# A minibinder against a DjlA N-terminal domain-containing protein

The target was the co-chaperone DjlA N-terminal domain-containing protein from Bacteroidota.

Target sequence: MASRDYLIRQFEEMGYFLSGLLRRILKMKEENQQEQMTMAVREALIQEINLDIDQIIMLENQDFLSIVKEKFTSENQLEKLADILMVLGRDPEQSLTATKANYILKALFLFSYLQENSSVFSYERREKILELQEIIRIREL

Starting binder sequence: DLAGLYRRFVRYQFKVAGLLFEIFRRQGMSREDAGRRALSELIESLKETARQFGRAARRERAARRRRQ

Predicted complex (target, then binder):
């Protein structure tokens, strides 16, 4: 009972943490604080859950997935991480770096993983996938 | 193993650099400028990759010695 209650509280705390972080960076984006936003996410994930996001996004998709599934155990948590990565990768100045590209690729990968593995189809998630594909799409003929 | 992971990491960074080149070209950069920028991004990624795997290799050797 005590161990189960502790585990449930950790899952709830992760949900609050990710939701709060997403709201915080969306506000920073509205205020045109792009670099502060990236630093805030990196610092928060390192400090709160010992996850160096800028390192793991450089891994290929399956290696990345293995690591994030150790930290994030529910679909909701993975989707919020994907939302955060999408926000970080969408840069209004359109000066794309390897880091920004990796944010987009990993957000796209996570949303695609969720769409294939969720029991419930999400039209909102599908629209996010299409948007991200357009950003990174190489010429289609 | 660690060597296999390193090779996958490096291969992936080359793919990302190629993607960046095509994106820069789509955005209107000349072939020369797109290539220079993509190469710069690749070089920085490879430097970071080498540092990460150097640290991982040292940790693995230390752990092996403790088991002996």
């Amino acid at each position: 009972m005590a161990s189960r209650d502790y585990l449930i509280r950790q899952f709830e705390e992760m949900g609050y943490f990710l939701s709060g972080l997403l709201r915080r960076i969306l506000k920073m984006k509205e205020e045109n604080q792009q670099e502060q936003m990236t630093m805030a996410v990196r610092e928060a994930l390192i400090q709160e859950i010992n996850l160096d996001i800028d390192q793991i996004i450089m891994l290929e998709n399956q290696d990345f997935l293995s690591i994030v599934k150790e930290k994030f155990t529910s679909e909701n948590q993975l989707e919020k991480l994907a939302d955060i990565l999408m926000v970080l990768g969408r840069d209004p100045e359109q000066s794309l770096t390897a880091t920004k590209a990796n944010y987009i690729l990993k957000a796209l990968f996570l949303f695609s993983y969720l769409q294939e593995n969720s029991s419930v189809f999400s039209y909102e998630r599908r629209e996010k996938i299409l948007e991200l594909q357009e950003i990174i799409r190489i010429r289609e003929l | 193993d660690l060597a296999g992971l390193y090779r996958r990491f490096v291969r992936y960074q080359f793919k990302v650099a190629g993607l960046l080149f095509e994106i820069f070209r789509r955005q209107g950069m000349s072939r020369e400028d797109a290539g220079r920028r993509a190469l710069s991004e690749l070089i920085e990624s490879l430097k970071e990759t080498a540092r990460q795997f150097g640290r991982a290799a040292r940790r693995e050797r230390a752990a092996r010695r403790r088991r002996q």

Nothing was measured in a laboratory: every structure and every effect described here was a computed prediction.

## Both binder helices against target M58 and L96–A101

The first design carried L5Y/L20F and was predicted to bind worse than the start, which remained the working design. On the binder's first helix, L5 had grazed target D63, while L20 had nestled among target L96, T97, A98 and A101. The variant could not be placed reliably. Either aromatic ring may have been too bulky, but their effects could not be separated.

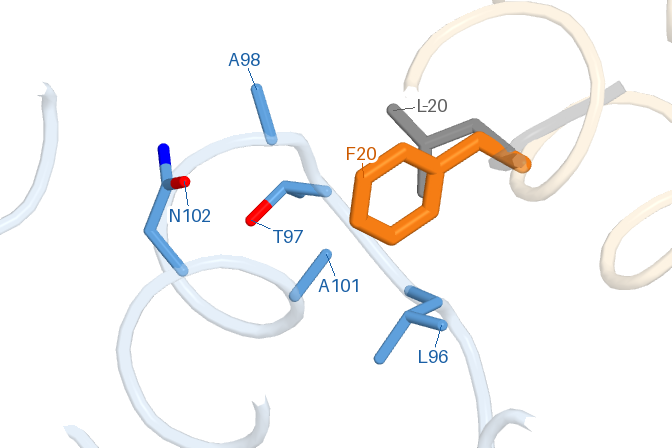
L20F overlaid on the earlier pose near target L96, A98 and A101, with the old side chain gray, the new one orange and target residues blue. Here and below, any dashes link polar atoms that lie close in one sampled model; the text follows the consensus of the predictions, so the two can differ.

With Q13M/F24M, the modelled interaction got weaker. Binder Q13 had rested against target M58 and hydrogen-bonded to its backbone, and binder F24 had leaned on target L96. Methionine offers neither an amide nor a flat ring, so either loss could have mattered; no dependable pose emerged.

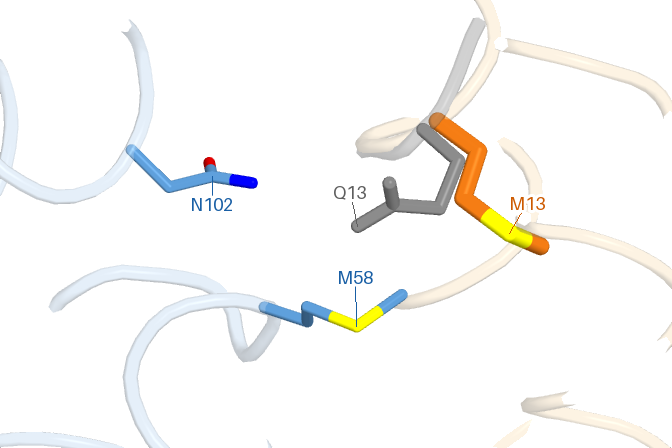
Q13M overlaid on the earlier pose beside target M58 and N102.

E41L, on the binder's second helix, was predicted to bind worse. The glutamate had lain against target T97 and hydrogen-bonded to the backbone of A98. The variant's position was uncertain, but a leucine side chain cannot accept a hydrogen bond, a likely reason for the decline.

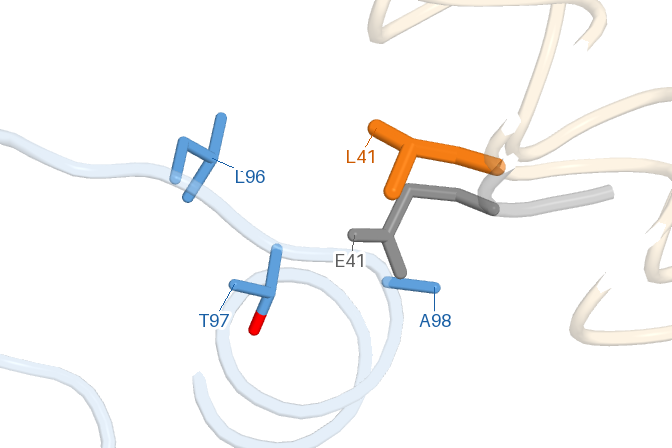
E41L beside target L96, T97 and A98.

V16I/E48A weakened the modelled interaction. Binder V16, in the first helix, had lightly touched target A98, A101, N102 and L105, and binder E48, in the second, had just reached target M58. With no trustworthy pose for the variant, these faint contacts did not explain the result.

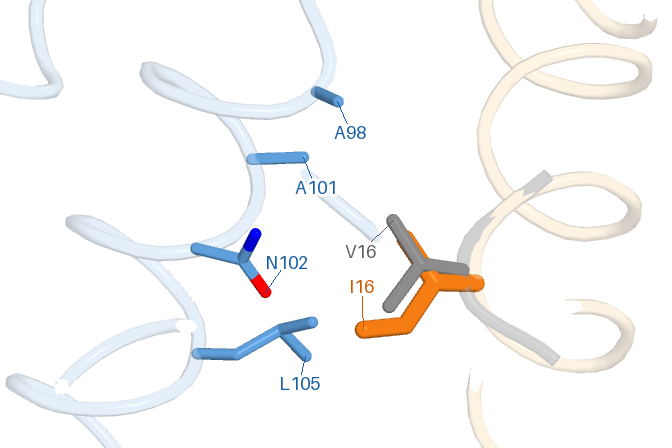
V16I overlaid on the earlier pose among target A98, A101, N102 and L105.

The design with Q13A/L20V was predicted to bind worse. Alanine removed the amide that had bonded to the backbone of target M58, and valine shortened the side chain facing target L96 and A98. Either could have loosened the fit, and the binder's placement was unresolved.

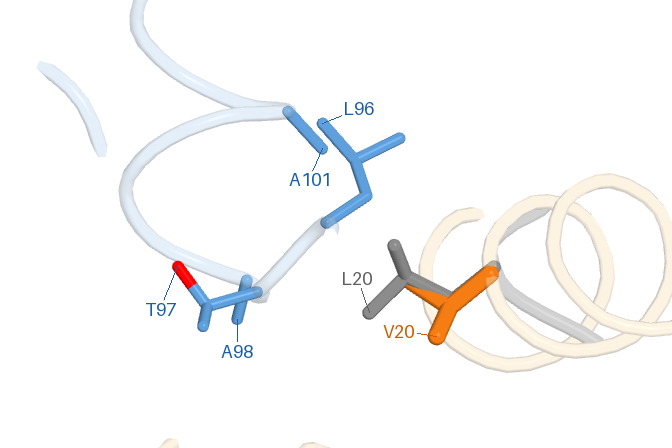
L20V overlaid on the earlier pose near target L96, T97, A98 and A101.

Under F9W/Y12L, the modelled interaction became weaker. Both original rings, on the binder's first helix, had covered target M58 and L59; Y12 had also met target E60 and hydrogen-bonded to K106. Crowding by tryptophan and loss of the tyrosine were both plausible causes, with no reliable pose to distinguish them. The start was still the working design.

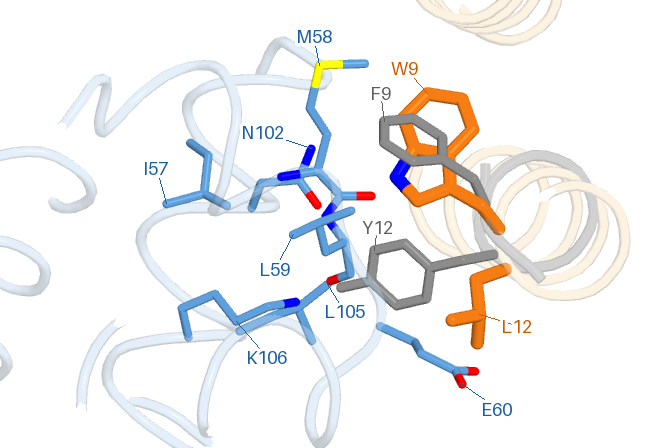
F9W/Y12L overlaid on the earlier pose near target M58, L59, E60 and K106.

## Around target A98, L96 and I136

S45V was predicted to bind far better and became the working design. Like the serine before it, this second-helix valine only brushed target M58 and A98. Elsewhere, binder L5 settled against target D63, and binder Q13 lost its packing against target M58. These shifts hardly explained so large a gain. Valine may simply have suited nonpolar neighbours better than a hydroxyl, which is costly to shield from water without a partner.

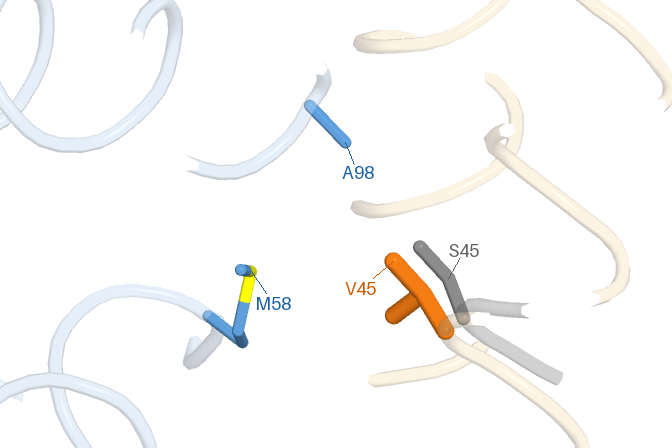
S45V beside target M58 and A98.

I23V left the modelled interaction about the same and was not kept. The isoleucine, late in the binder's first helix, had contacted target L96 and I136, whereas the shorter valine reached only L96. Binder Q52 also lost a hydrogen bond to target Q55. Neither contact appeared essential.

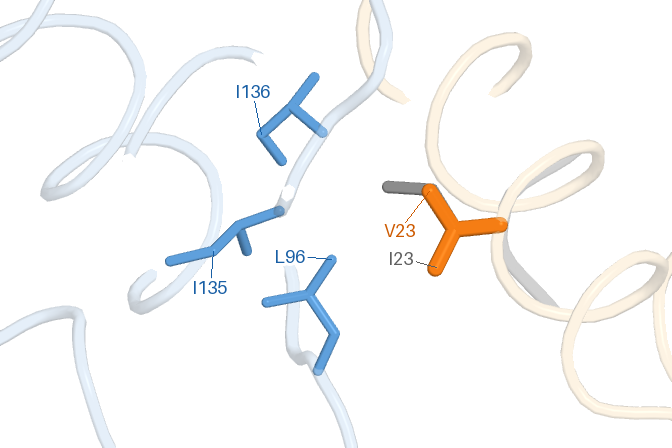
I23V near target L96, I135 and I136.

With L20E, the design was predicted to bind far worse. The leucine had sat against target L96, T97 and A98, and the glutamate variant found no convincing pose. Burying a charge on this largely nonpolar patch would probably cost hydration with little in return.

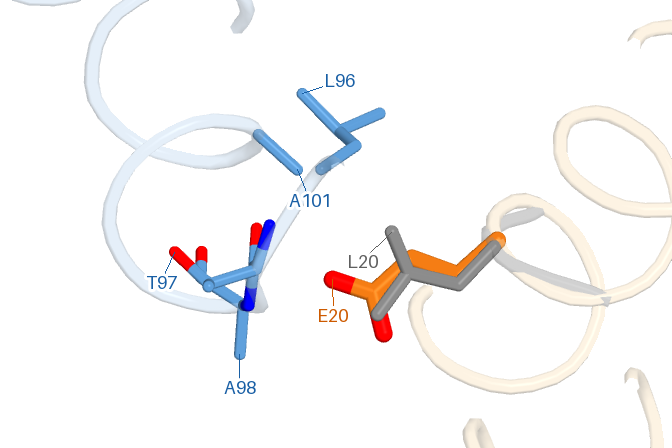
L20E overlaid on the earlier pose near target L96, T97 and A98.

## The edge from target Q55 to E60

E48I/Q52A made the modelled interaction stronger, and both changes joined S45V in the working design. Binder E48 had by then no stable contact, and Q52 had pressed against and hydrogen-bonded to target Q55; both replacements merely skimmed Q55. Binder R8 now packed against target E60, while binder Q13 regained its packing with target M58 and took over from binder Y12 in bonding to target N102. The pair may have let the helices seat better, though neither change could be credited alone.

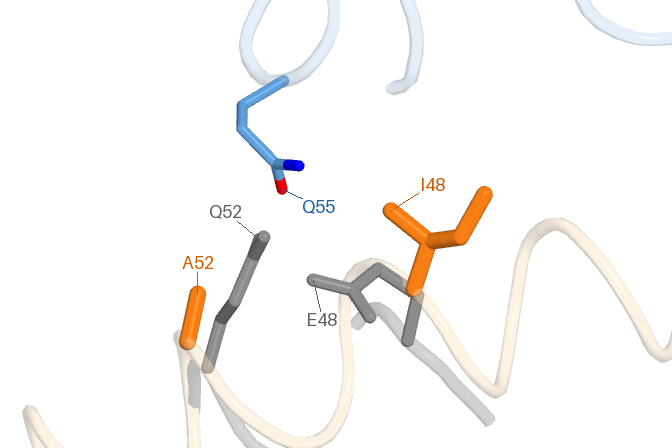
E48I/Q52A beside target Q55.

Y12Q was predicted to bind about as well as the working design and was set aside. Glutamine kept the tyrosine's contacts with target L59 and E60 but lost M58 and the hydrogen bond to K106. A new salt bridge between binder R11 and target E60 may have compensated.

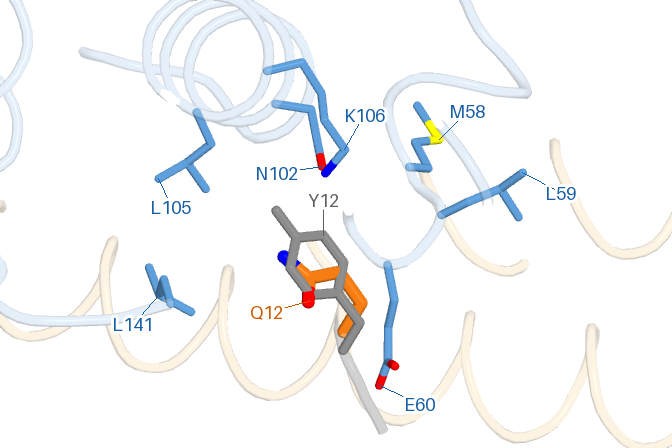
Y12Q near target M58, L59, E60 and K106.

## The target's L96–N102 stretch and its neighbours

The modelled interaction got far weaker with L20Q. Leucine had fitted against target L96, A98 and A101, whereas the glutamine variant had no well-defined placement. Since neutral glutamine fared badly too, charge alone seemed unable to explain the glutamate result; the patch appeared to need a nonpolar partner.

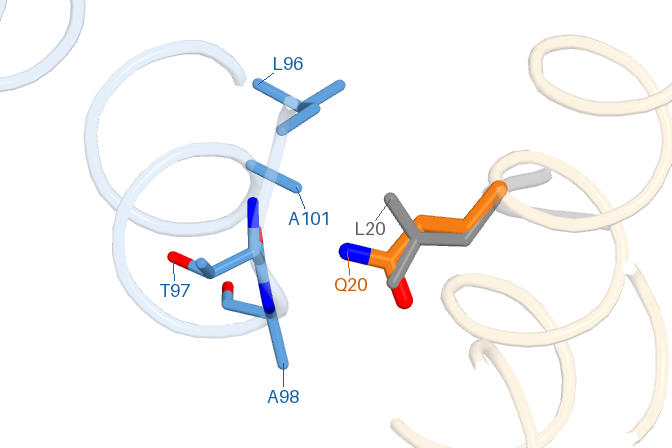
L20Q overlaid on the earlier pose near target L96, A98 and A101.

I23V, tried again on the updated working design, left predicted binding essentially unchanged and was not adopted. This time valine preserved the isoleucine's contacts with target L96 and I136, and binder R26 came to rest on target R137. The position seemed tolerant of either branched side chain.

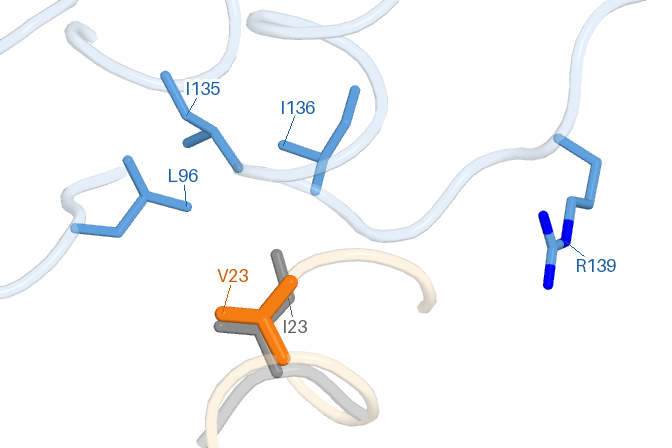
I23V near target L96, I136 and R139.

Q13V was predicted to bind far worse. Besides lying against target M58, the glutamine had linked the M58 backbone to target N102 through hydrogen bonds. Valine is short and has no polar group, and losing that bridge plausibly explained why no secure pose remained.

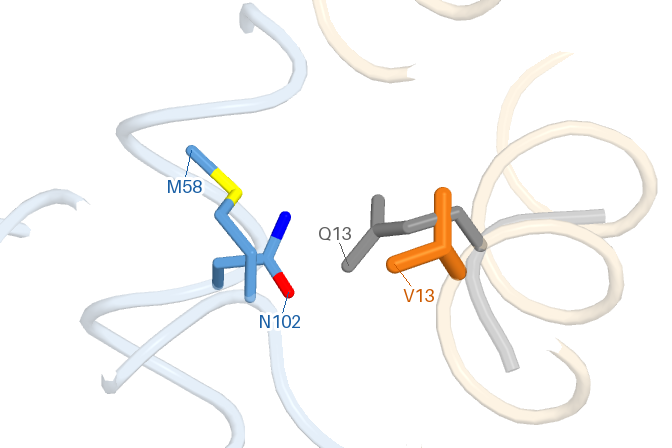
Q13V overlaid on the earlier pose beside target M58 and N102.

E41S made the modelled interaction much weaker. Glutamate had stretched along target T97 and A98 and bonded to the A98 backbone; serine scarcely reached A98. Binder R37 also lost its hydrogen bond to the backbone of target L96. Together with the leucine result, this suggested that the position needed both length and a hydrogen-bond acceptor.

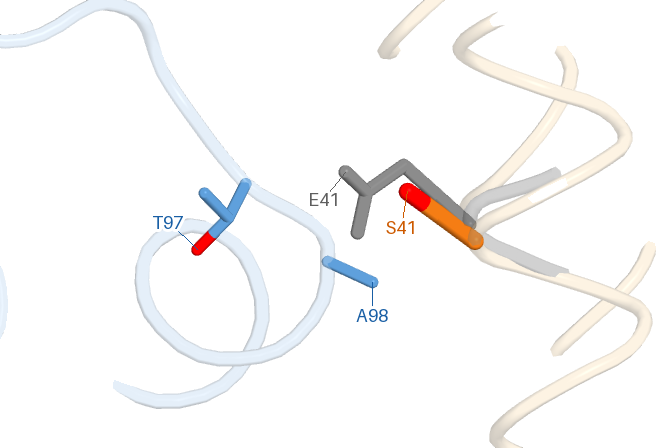
E41S beside target T97 and A98.

For L20F/I48V, predicted binding was far worse. Binder L20 had been seated on target L96, A98 and A101, while binder I48 had only grazed target Q55. The closer contacts made the phenylalanine the likelier cause, but the variant's pose was unreliable and neither change was tested alone.

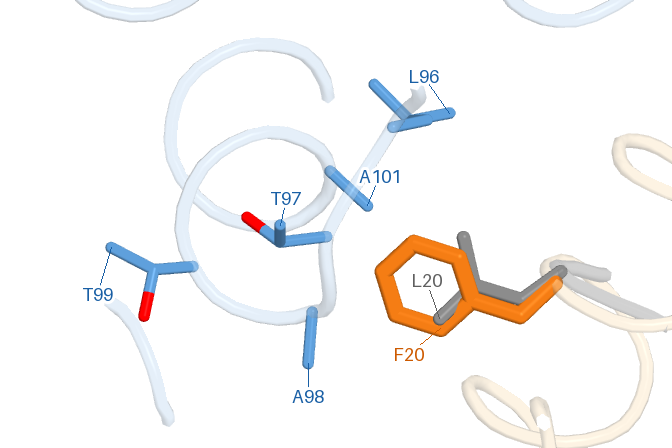
L20F overlaid on the earlier pose near target L96, A98 and A101.

The Y12T/E41H design was predicted to bind far worse. It gave up the tyrosine that had met target M58, L59, E60 and K106, along with the glutamate bonded to the backbone of target A98, and could not be positioned with confidence. Earlier single changes pointed toward binder position 41, although threonine could also have contributed.

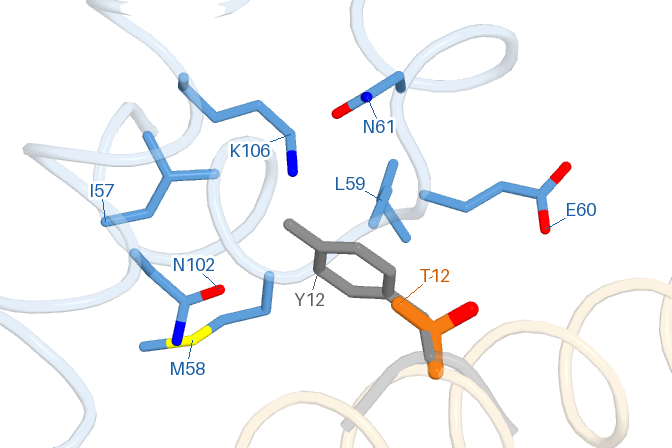
Y12T overlaid on the earlier pose near target M58, L59, E60 and K106.

## The surface of target M58 and L59

With F9A, the modelled interaction got far stronger, and the change entered the working design. Phenylalanine had covered target M58 and L59, while alanine met only L59. Binder V45 gained packing against target A98, binder I48 against target D54, and binder R26 against target R137. Meanwhile binder Y12 drew away from target M58, and binder I23 from target L96. Removing the ring may have made room for the second helix to approach.

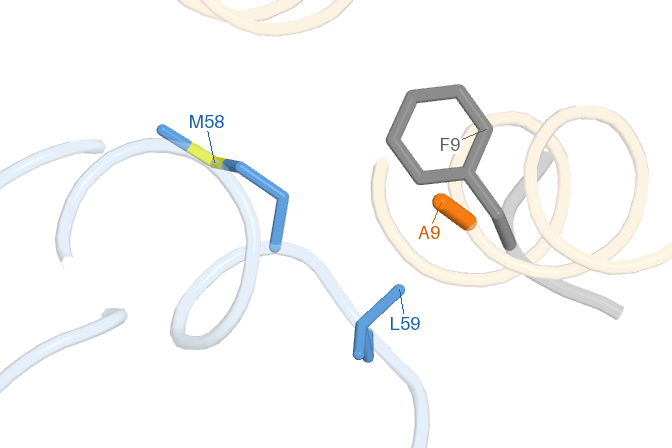
F9A beside target M58 and L59.

## The interface as a whole

The best design combined F9A/S45V/E48I/Q52A and was predicted to bind far better than the start, with a confidently modelled interface.

Final binder sequence: DLAGLYRRAVRYQFKVAGLLFEIFRRQGMSREDAGRRALSELIEVLKITARAFGRAARRERAARRRRQ

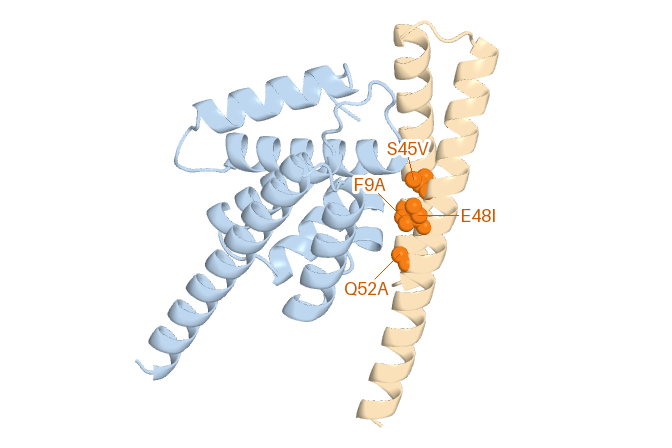
The final complex, with the target pale blue, the binder pale orange and the side chains changed from the start as orange spheres.

The predictions favored a binder that paired nonpolar packing with hydrogen bonds to the target's backbone. Three binder residues appeared to carry the interface: L20, an aliphatic side chain against target L96 and A98; Q13, an amide bridging target M58 and N102; and E41, a long acceptor reaching the backbone of target A98.

Around these, the predictions favored a small residue at binder position 9, valine at 45, and isoleucine at 48 together with alanine at 52, collectively covering target D54, Q55, M58, L59 and A98. In the final model, binder R8 formed salt bridges with target E60 and D63, and binder R55 with target D52 and D54, though neither arginine was varied. Binder position 12 tolerated glutamine, and 23 tolerated valine. The binder features to avoid, by these predictions, were a polar or charged residue at 20, loss of the amide at 13, a short or nonpolar side chain at 41, and a bulky ring at 9.